Minibinder mutants against nucleoid-associated protein GT409_12690

The target was nucleoid-associated protein GT409_12690 from Kiritimatiellota: MDMMKMMKQAASMQKDMKKKQKQLAKQTVEFSSKNGAVTVKMSCDMKIQSVQIQPEIVNPAEIKQLEIAVVDAVKGAINQAQSEAAKEMKSLTAGLNLPF

The starting minibinder was: SLILQQMYKYIIAFIKKVIRQAEGPEILRDLRGLLADVEASLAELQAAAAKGGEEAERTAKRLAKQFGKFFARLFRITDKAIRSQ

Structure prediction before any mutation:
């Protein structure tokens, strides 16, 4: 019975996970729409930090183009933030030899 | 959030490992109760994440705090198992 070893592994795991979570909240990605007109900055805990819109795309007569660019930029930022967060969590678990 | 979901999945796998090595009906009952509660919290987190919005953020914040309490509960159960040897 290796309960003491399990307890020590749990304590180390808890500490490392909390530290990683704080790190990801500070880590950011940027993604620009296909036409470059809209850029979204997002933290890796999935919070939008900023949206930057190039003035050239702002046309009241063609608001649908702006809406498409915003959706594209947000979707891309989400995908990049998710990918980065997954890498960071996988790196954490790879250092722990867990049976799953 | 996706990060918190991964943390919940990770502790679930770890609790299952502890259950396989634990002895005693009281300890096993305690560990299985903990596992059920953690699994229910993950399910709640996943359901809230699918809906999104401010409710998802509020649920995630609450379940992030609950995650620490699950670790404290795991420590108490394993400490009891150690002292009962």
């Amino acid at each position: 019975m290796d309960m003491m070893k399990m307890m020590k592994q749990a304590a180390s795991m808890q500490k490392d996970m909390k530290k990683k979570q704080k790190q990801l909240a500070k880590q950011t990605v940027e993604f620009s729409s296909k036409n470059g007109a809209v850029t979204v900055k997002m933290s890796c805990d999935m919070k939008i930090q900023s949206v930057q819109i190039q003035p050239e795309i702002v046309n009241p007569a063609e608001i649908k183009q702006l809406e498409i660019a915003v959706v594209d930029a947000v979707k891309g930022a989400i995908n990049q933030a998710q990918s980065e967060a997954a890498k960071e969590m996988k790196s954490l678990t790879a250092g722990l030899n867990l049976p799953f | 959030s996706l990060i918190l979901q991964q943390m919940y999945k990770y502790i679930i796998a770890f609790i299952k490992k502890v259950i396989r090595q634990a002895e005693g009906p009281e300890i096993l009952r305690d560990l299985r109760g903990l596992l059920a509660d953690v699994e229910a919290s993950l399910a709640e987190l996943q359901a809230a994440a699918a809906k999104g919005g401010e409710e998802a953020e509020r649920t995630a914040k609450r379940l992030a705090k609950q995650f620490g309490k699950f670790f404290a509960r795991l420590f108490r159960i394993t400490d009891k198992a150690i002292r009962s040897q």

All structures and binding changes here were computed, not measured in the lab.

The first mutant combined K17A and L74Y. Binder Lys17 had rested on target Met6 and Pro99, while Leu74 grazed target Ala10. The variant was predicted to bind about as well as the start, which remained the running best. Ala17 met target Phe100, and Tyr74 lay on target Ala10 and hydrogen-bonded to the Met6 backbone. Packing lost along the binder's first helix may have offset these gains.

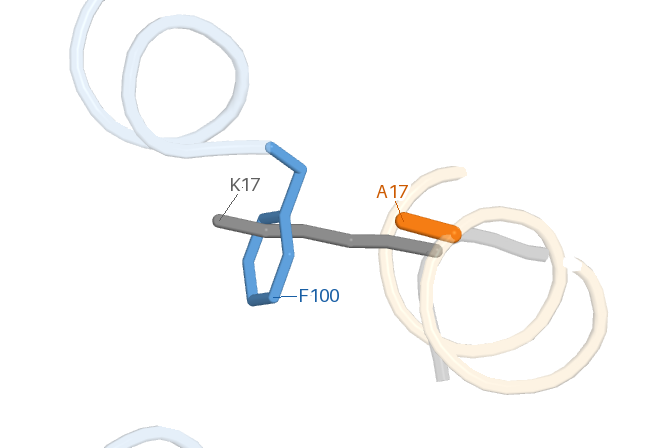
K17A beside target Phe100, with the old binder overlaid on the new pose, the old side chain gray, the new one orange and the target blue. In every panel, a dashed line is a polar contact in that particular model; the discussion ignores those that don't recur across predictions.

E23R reversed the charge of a binder loop residue that had no lasting contact with the target. The modelled complex stayed about as stable as before. Arg23 found no steady partner either, which probably explains the indifference.

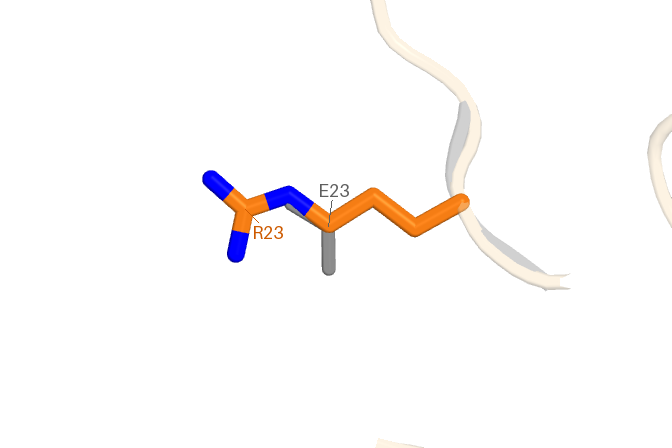
E23R, with the old binder overlaid on the new pose and no target residue near enough to draw.

L74W replaced the leucine in the binder's third helix that skimmed target Ala10. In its presence, predicted binding was diminished. No reliable pose emerged; since tyrosine had been tolerated alongside K17A, the larger indole may have been too much to accommodate.

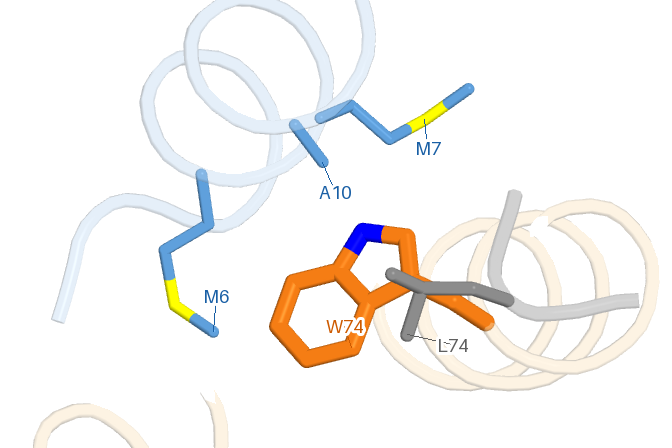
L74W with target Met6, Met7 and Ala10.

I3K and F71T came together. Binder Ile3 had leaned on target Ala85 and Met89, and Phe71 on target Ala10, Met13 and Gln14. Predicted affinity fell sharply, and the binder could not be placed with confidence. A charge against a nonpolar patch and the loss of a large ring could each be costly, but their effects were not separated.

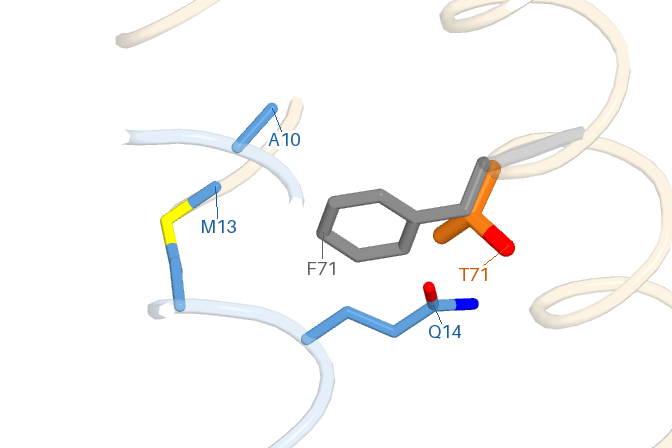
F71T overlaid on the earlier pose, with target Ala10, Met13 and Gln14.

Y10F removed the hydroxyl from binder Tyr10, which sat on the first helix among target Met13, Met17, Thr93, Leu96, Leu98 and Phe100. The binder's computed hold was essentially unchanged. Phe10 touched target Met17, Met89, Leu92 and Thr93, suggesting that the hydroxyl was dispensable.

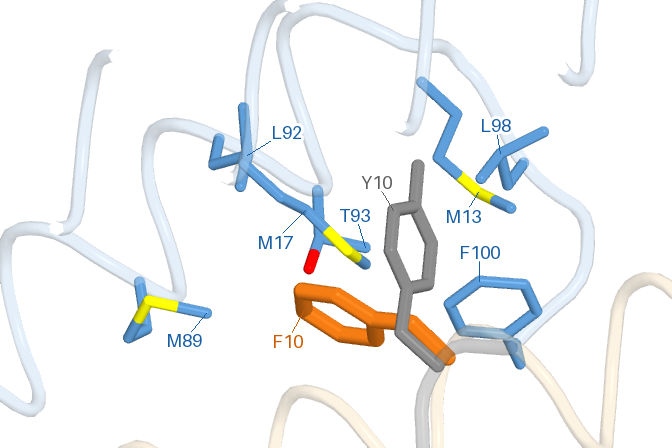
Y10F among target Met13, Met17, Met89, Leu92 and Thr93.

Y10M swapped the same tyrosine, in that largely nonpolar pocket, for a flexible chain. This variant was expected to bind more avidly and became the running best. Met10 contacted target Met17, Leu92, Thr93, Leu98 and Phe100, perhaps fitting among them more easily than a rigid phenol. Binder Lys17 also gained a hydrogen bond to target Gln9.

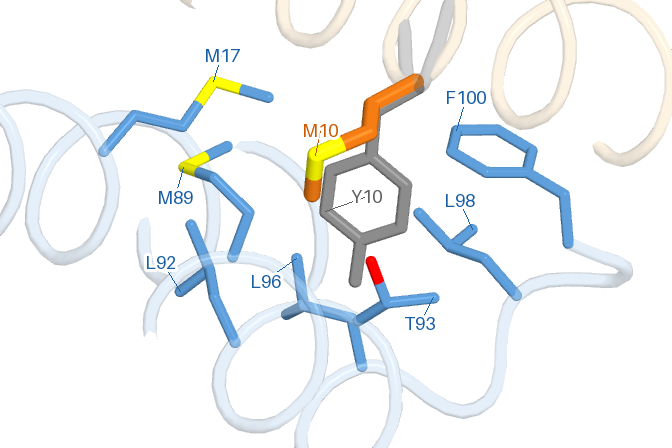
Y10M among target Met17, Leu92, Thr93, Leu98 and Phe100.

F75W enlarged a ring on the binder's third helix that lay across target Met7, Ala10, Ala11 and Gln14. Owing to this mutation, the modelled complex weakened greatly. Trp75 kept only target Met7 and Ala11, so the indole apparently could not settle onto the surface around the two alanines.

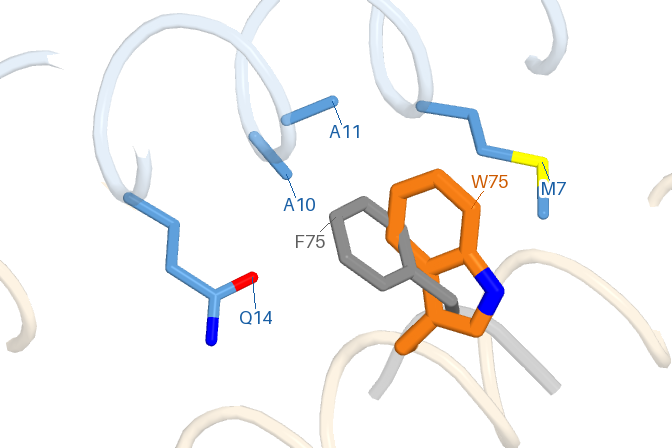
F75W with target Met7, Ala10, Ala11 and Gln14.

L74I changed the branching of the binder leucine at the fringe of target Ala10. Binding appeared unaffected in the prediction. Ile74 made the same glancing contact, as one might expect of a conservative change at the rim.

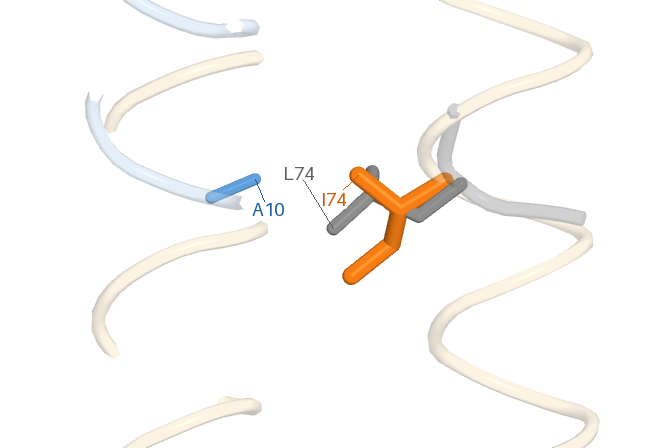
L74I beside target Ala10.

G68D and T78L altered the third helix, where binder Gly68 had only brushed target Gln14, and Thr78 target Met7. Predicted affinity rose, and both mutations were carried forward. Leu78 nestled against target Met6 and Met7, while Asp68 just reached target Lys18. Leucine plausibly suited the methionines better than threonine, and an acid would complement the lysine, but neither mutation was tested alone.

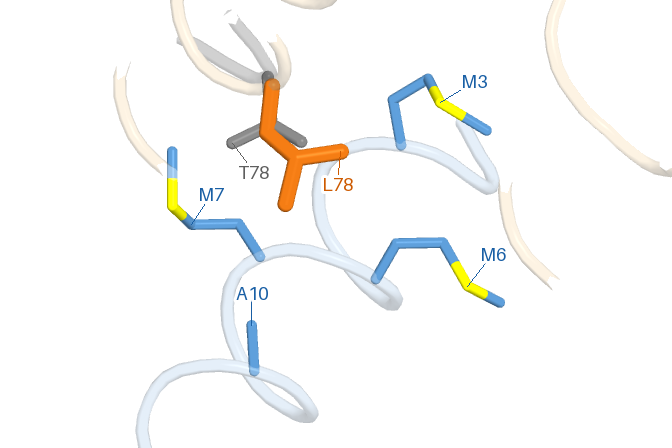
T78L with target Met3, Met6, Met7 and Ala10.

I3F and I11L were paired on the first helix. Binder Ile3 by then lay against target Leu24, Asp45 and Ala85, and Ile11 lightly touched target Met13 and Met17. With the pair, the predicted hold was much the same. Phe3 met target Lys20, Gln21, Leu24 and Met89, and Leu11 remained marginal, which looked like an even trade of contacts.

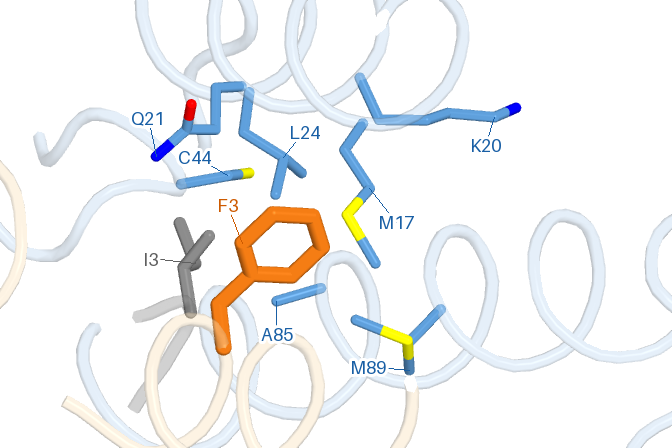
I3F with target Lys20, Gln21, Leu24, Ala85 and Met89.

M7Y and L78W introduced two aromatics. Binder Met7 had contacted target Met17 and Gln21, and Leu78 target Met6 and Met7. The variant was predicted to bind less avidly than the running best. Tyr7 hydrogen-bonded to the backbone of target Met17, and Trp78 added target Met3. However, binder Lys17 lost its bond to target Gln9, and binder Leu2 and Phe71 parted from target Gln82 and Ala10, respectively. Either bulky ring may have shifted the binder.

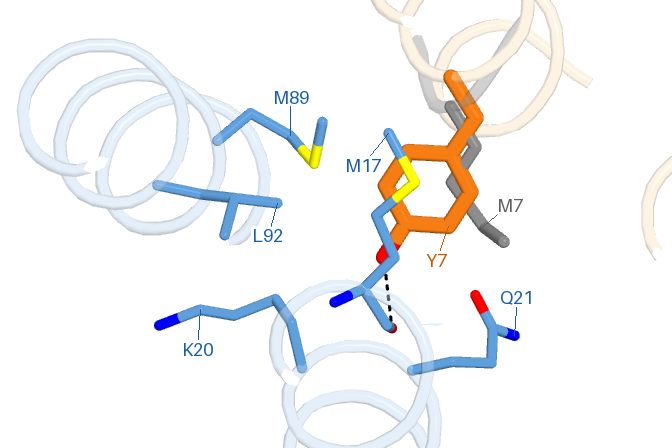
M7Y with target Met17, Gln21, Met89 and Leu92.

M10F put a ring where binder Met10 touched target Met17, Leu92, Thr93 and Phe100. The computed complex stayed about as strong, although Phe10 added target Met89 and Leu98. The extra contacts evidently brought no clear benefit, and methionine was retained.

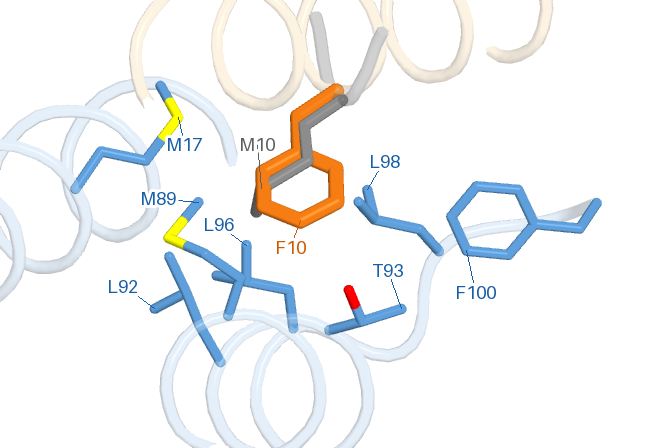
M10F among target Met17, Met89, Leu92, Leu98 and Phe100.

L2F changed a leucine near the binder's N terminus that rested on target Gln82. In its presence, predicted binding was enhanced, giving a new running best. Phe2 spanned target Gln82, Ala85 and Ala86, probably because the small alanines left room for a ring to lie against the helix. Farther along, binder Lys17 gained a hydrogen bond to the backbone of target Leu96.

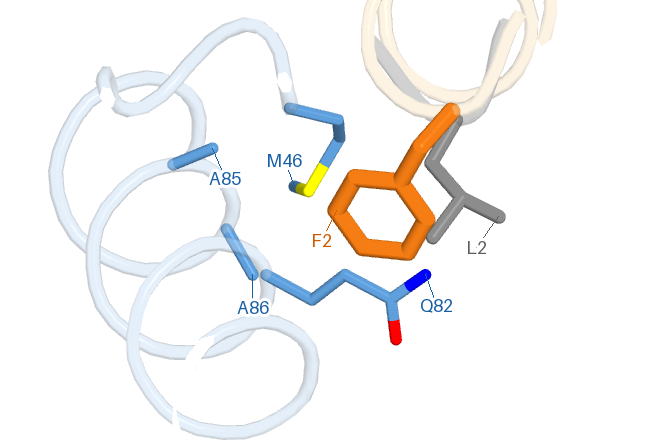
L2F with target Met46, Gln82, Ala85 and Ala86.

M7Q placed an amide where binder Met7 met target Met17 and Gln21. Expected affinity stayed level with the running best. Gln7 still lay against target Met17 and now hydrogen-bonded to target Gln21, a bond that may only have repaid the cost of taking the amide out of water.

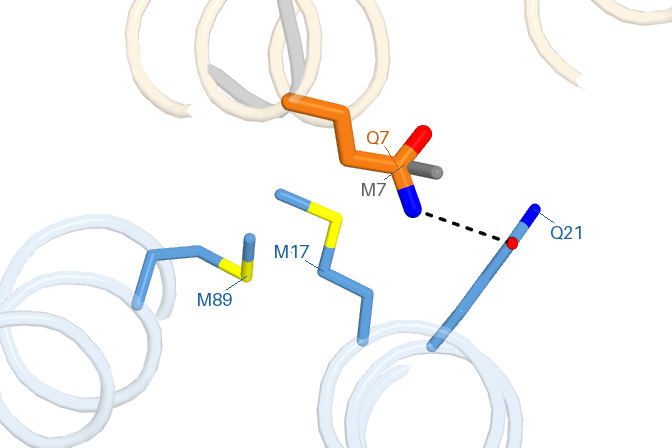
M7Q with target Met17, Gln21 and Met89.

M10I introduced a branched chain where binder Met10 was surrounded by target Met13, Met17, Met89, Leu92, Thr93 and Phe100. The modelled hold tightened, and this mutant became the running best. Ile10 kept all those partners but Leu92, while binder Gln6 gained target Ala86 and binder Met7 gained target Met89. The shorter, less flexible side chain may have let the first helix seat better.

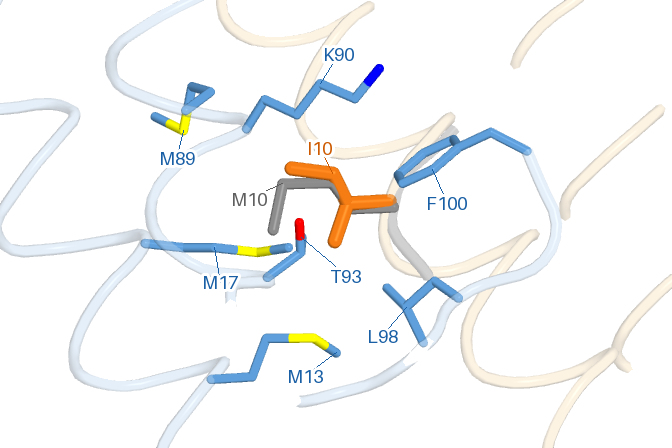
M10I among target Met13, Met17, Met89, Thr93 and Phe100.

M7Q was then combined with F75Y. Binder Met7 had touched target Met17, Gln21 and Met89, and Phe75 target Met7, Ala10, Ala11 and Gln14. The variant was predicted to bind about as well as the running best and was not kept. Gln7 again bonded to target Gln21, while Tyr75 preserved the ring's contacts and hydrogen-bonded to target Gln14 and the Ala10 backbone. A salt bridge from binder Asp68 to target Lys18 disappeared, possibly cancelling any gain.

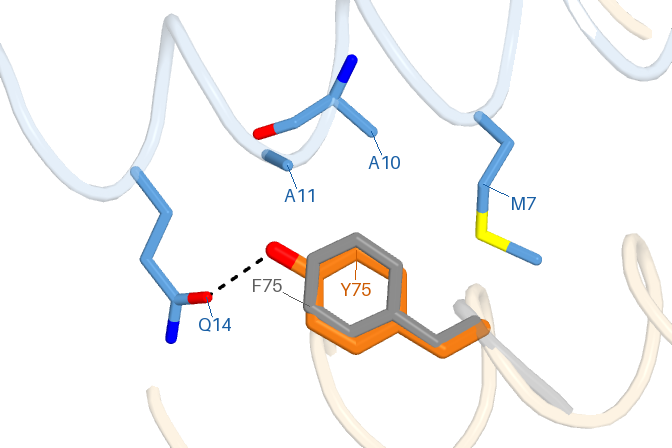
F75Y with target Met7, Ala10, Ala11 and Gln14.

A13I and F75M changed binder Ala13, tucked against target Leu98, Pro99 and Phe100, and the Phe75 ring over target Ala10 and its neighbours. Owing to the pair, the predicted complex weakened. Ile13 retained only target Phe100, and Met75 only target Met7 and Ala11. Isoleucine may have crowded the target's tail, and methionine lost the same partners as Trp75 had, so either could have been responsible.

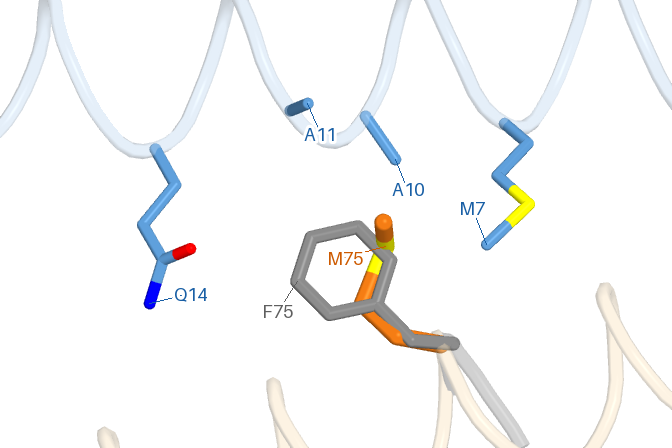
F75M with target Met7, Ala10, Ala11 and Gln14.

The best design overall carried L2F, Y10I, G68D and T78L, had a confidently modelled interface, and was predicted to bind far better than the start: SFILQQMYKIIIAFIKKVIRQAEGPEILRDLRGLLADVEASLAELQAAAAKGGEEAERTAKRLAKQFDKFFARLFRILDKAIRSQ

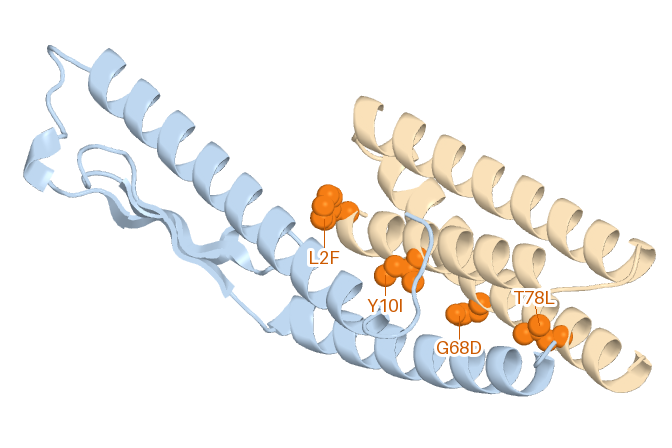
The final complex, with the target pale blue, the binder pale orange and side chains that differ from the start as orange spheres.

Taken together, the predictions favored a mostly nonpolar face, formed by the binder's first and third helices, against this methionine-rich target. The clearest gains came from phenylalanine at binder position 2, over target Ala85 and Ala86, and a nonaromatic hydrophobe, preferably isoleucine, at position 10. Binder Leu78 on target Met6 and Met7 and binder Asp68 near target Lys18 were favored as a pair. Binder Phe14, Phe71 and Phe75 surrounded target Ala10, with position 75 best served by a six-membered ring, while binder Ala13 and Lys17 met the target's tail.

Extra hydrogen bonds from binder positions 7 and 75 brought no net predicted gain. The predictions disfavored tryptophan at 74 and especially at 75, along with three pairs whose members were never tested alone: M7Y with L78W, A13I with F75M and, most strongly, I3K with F71T.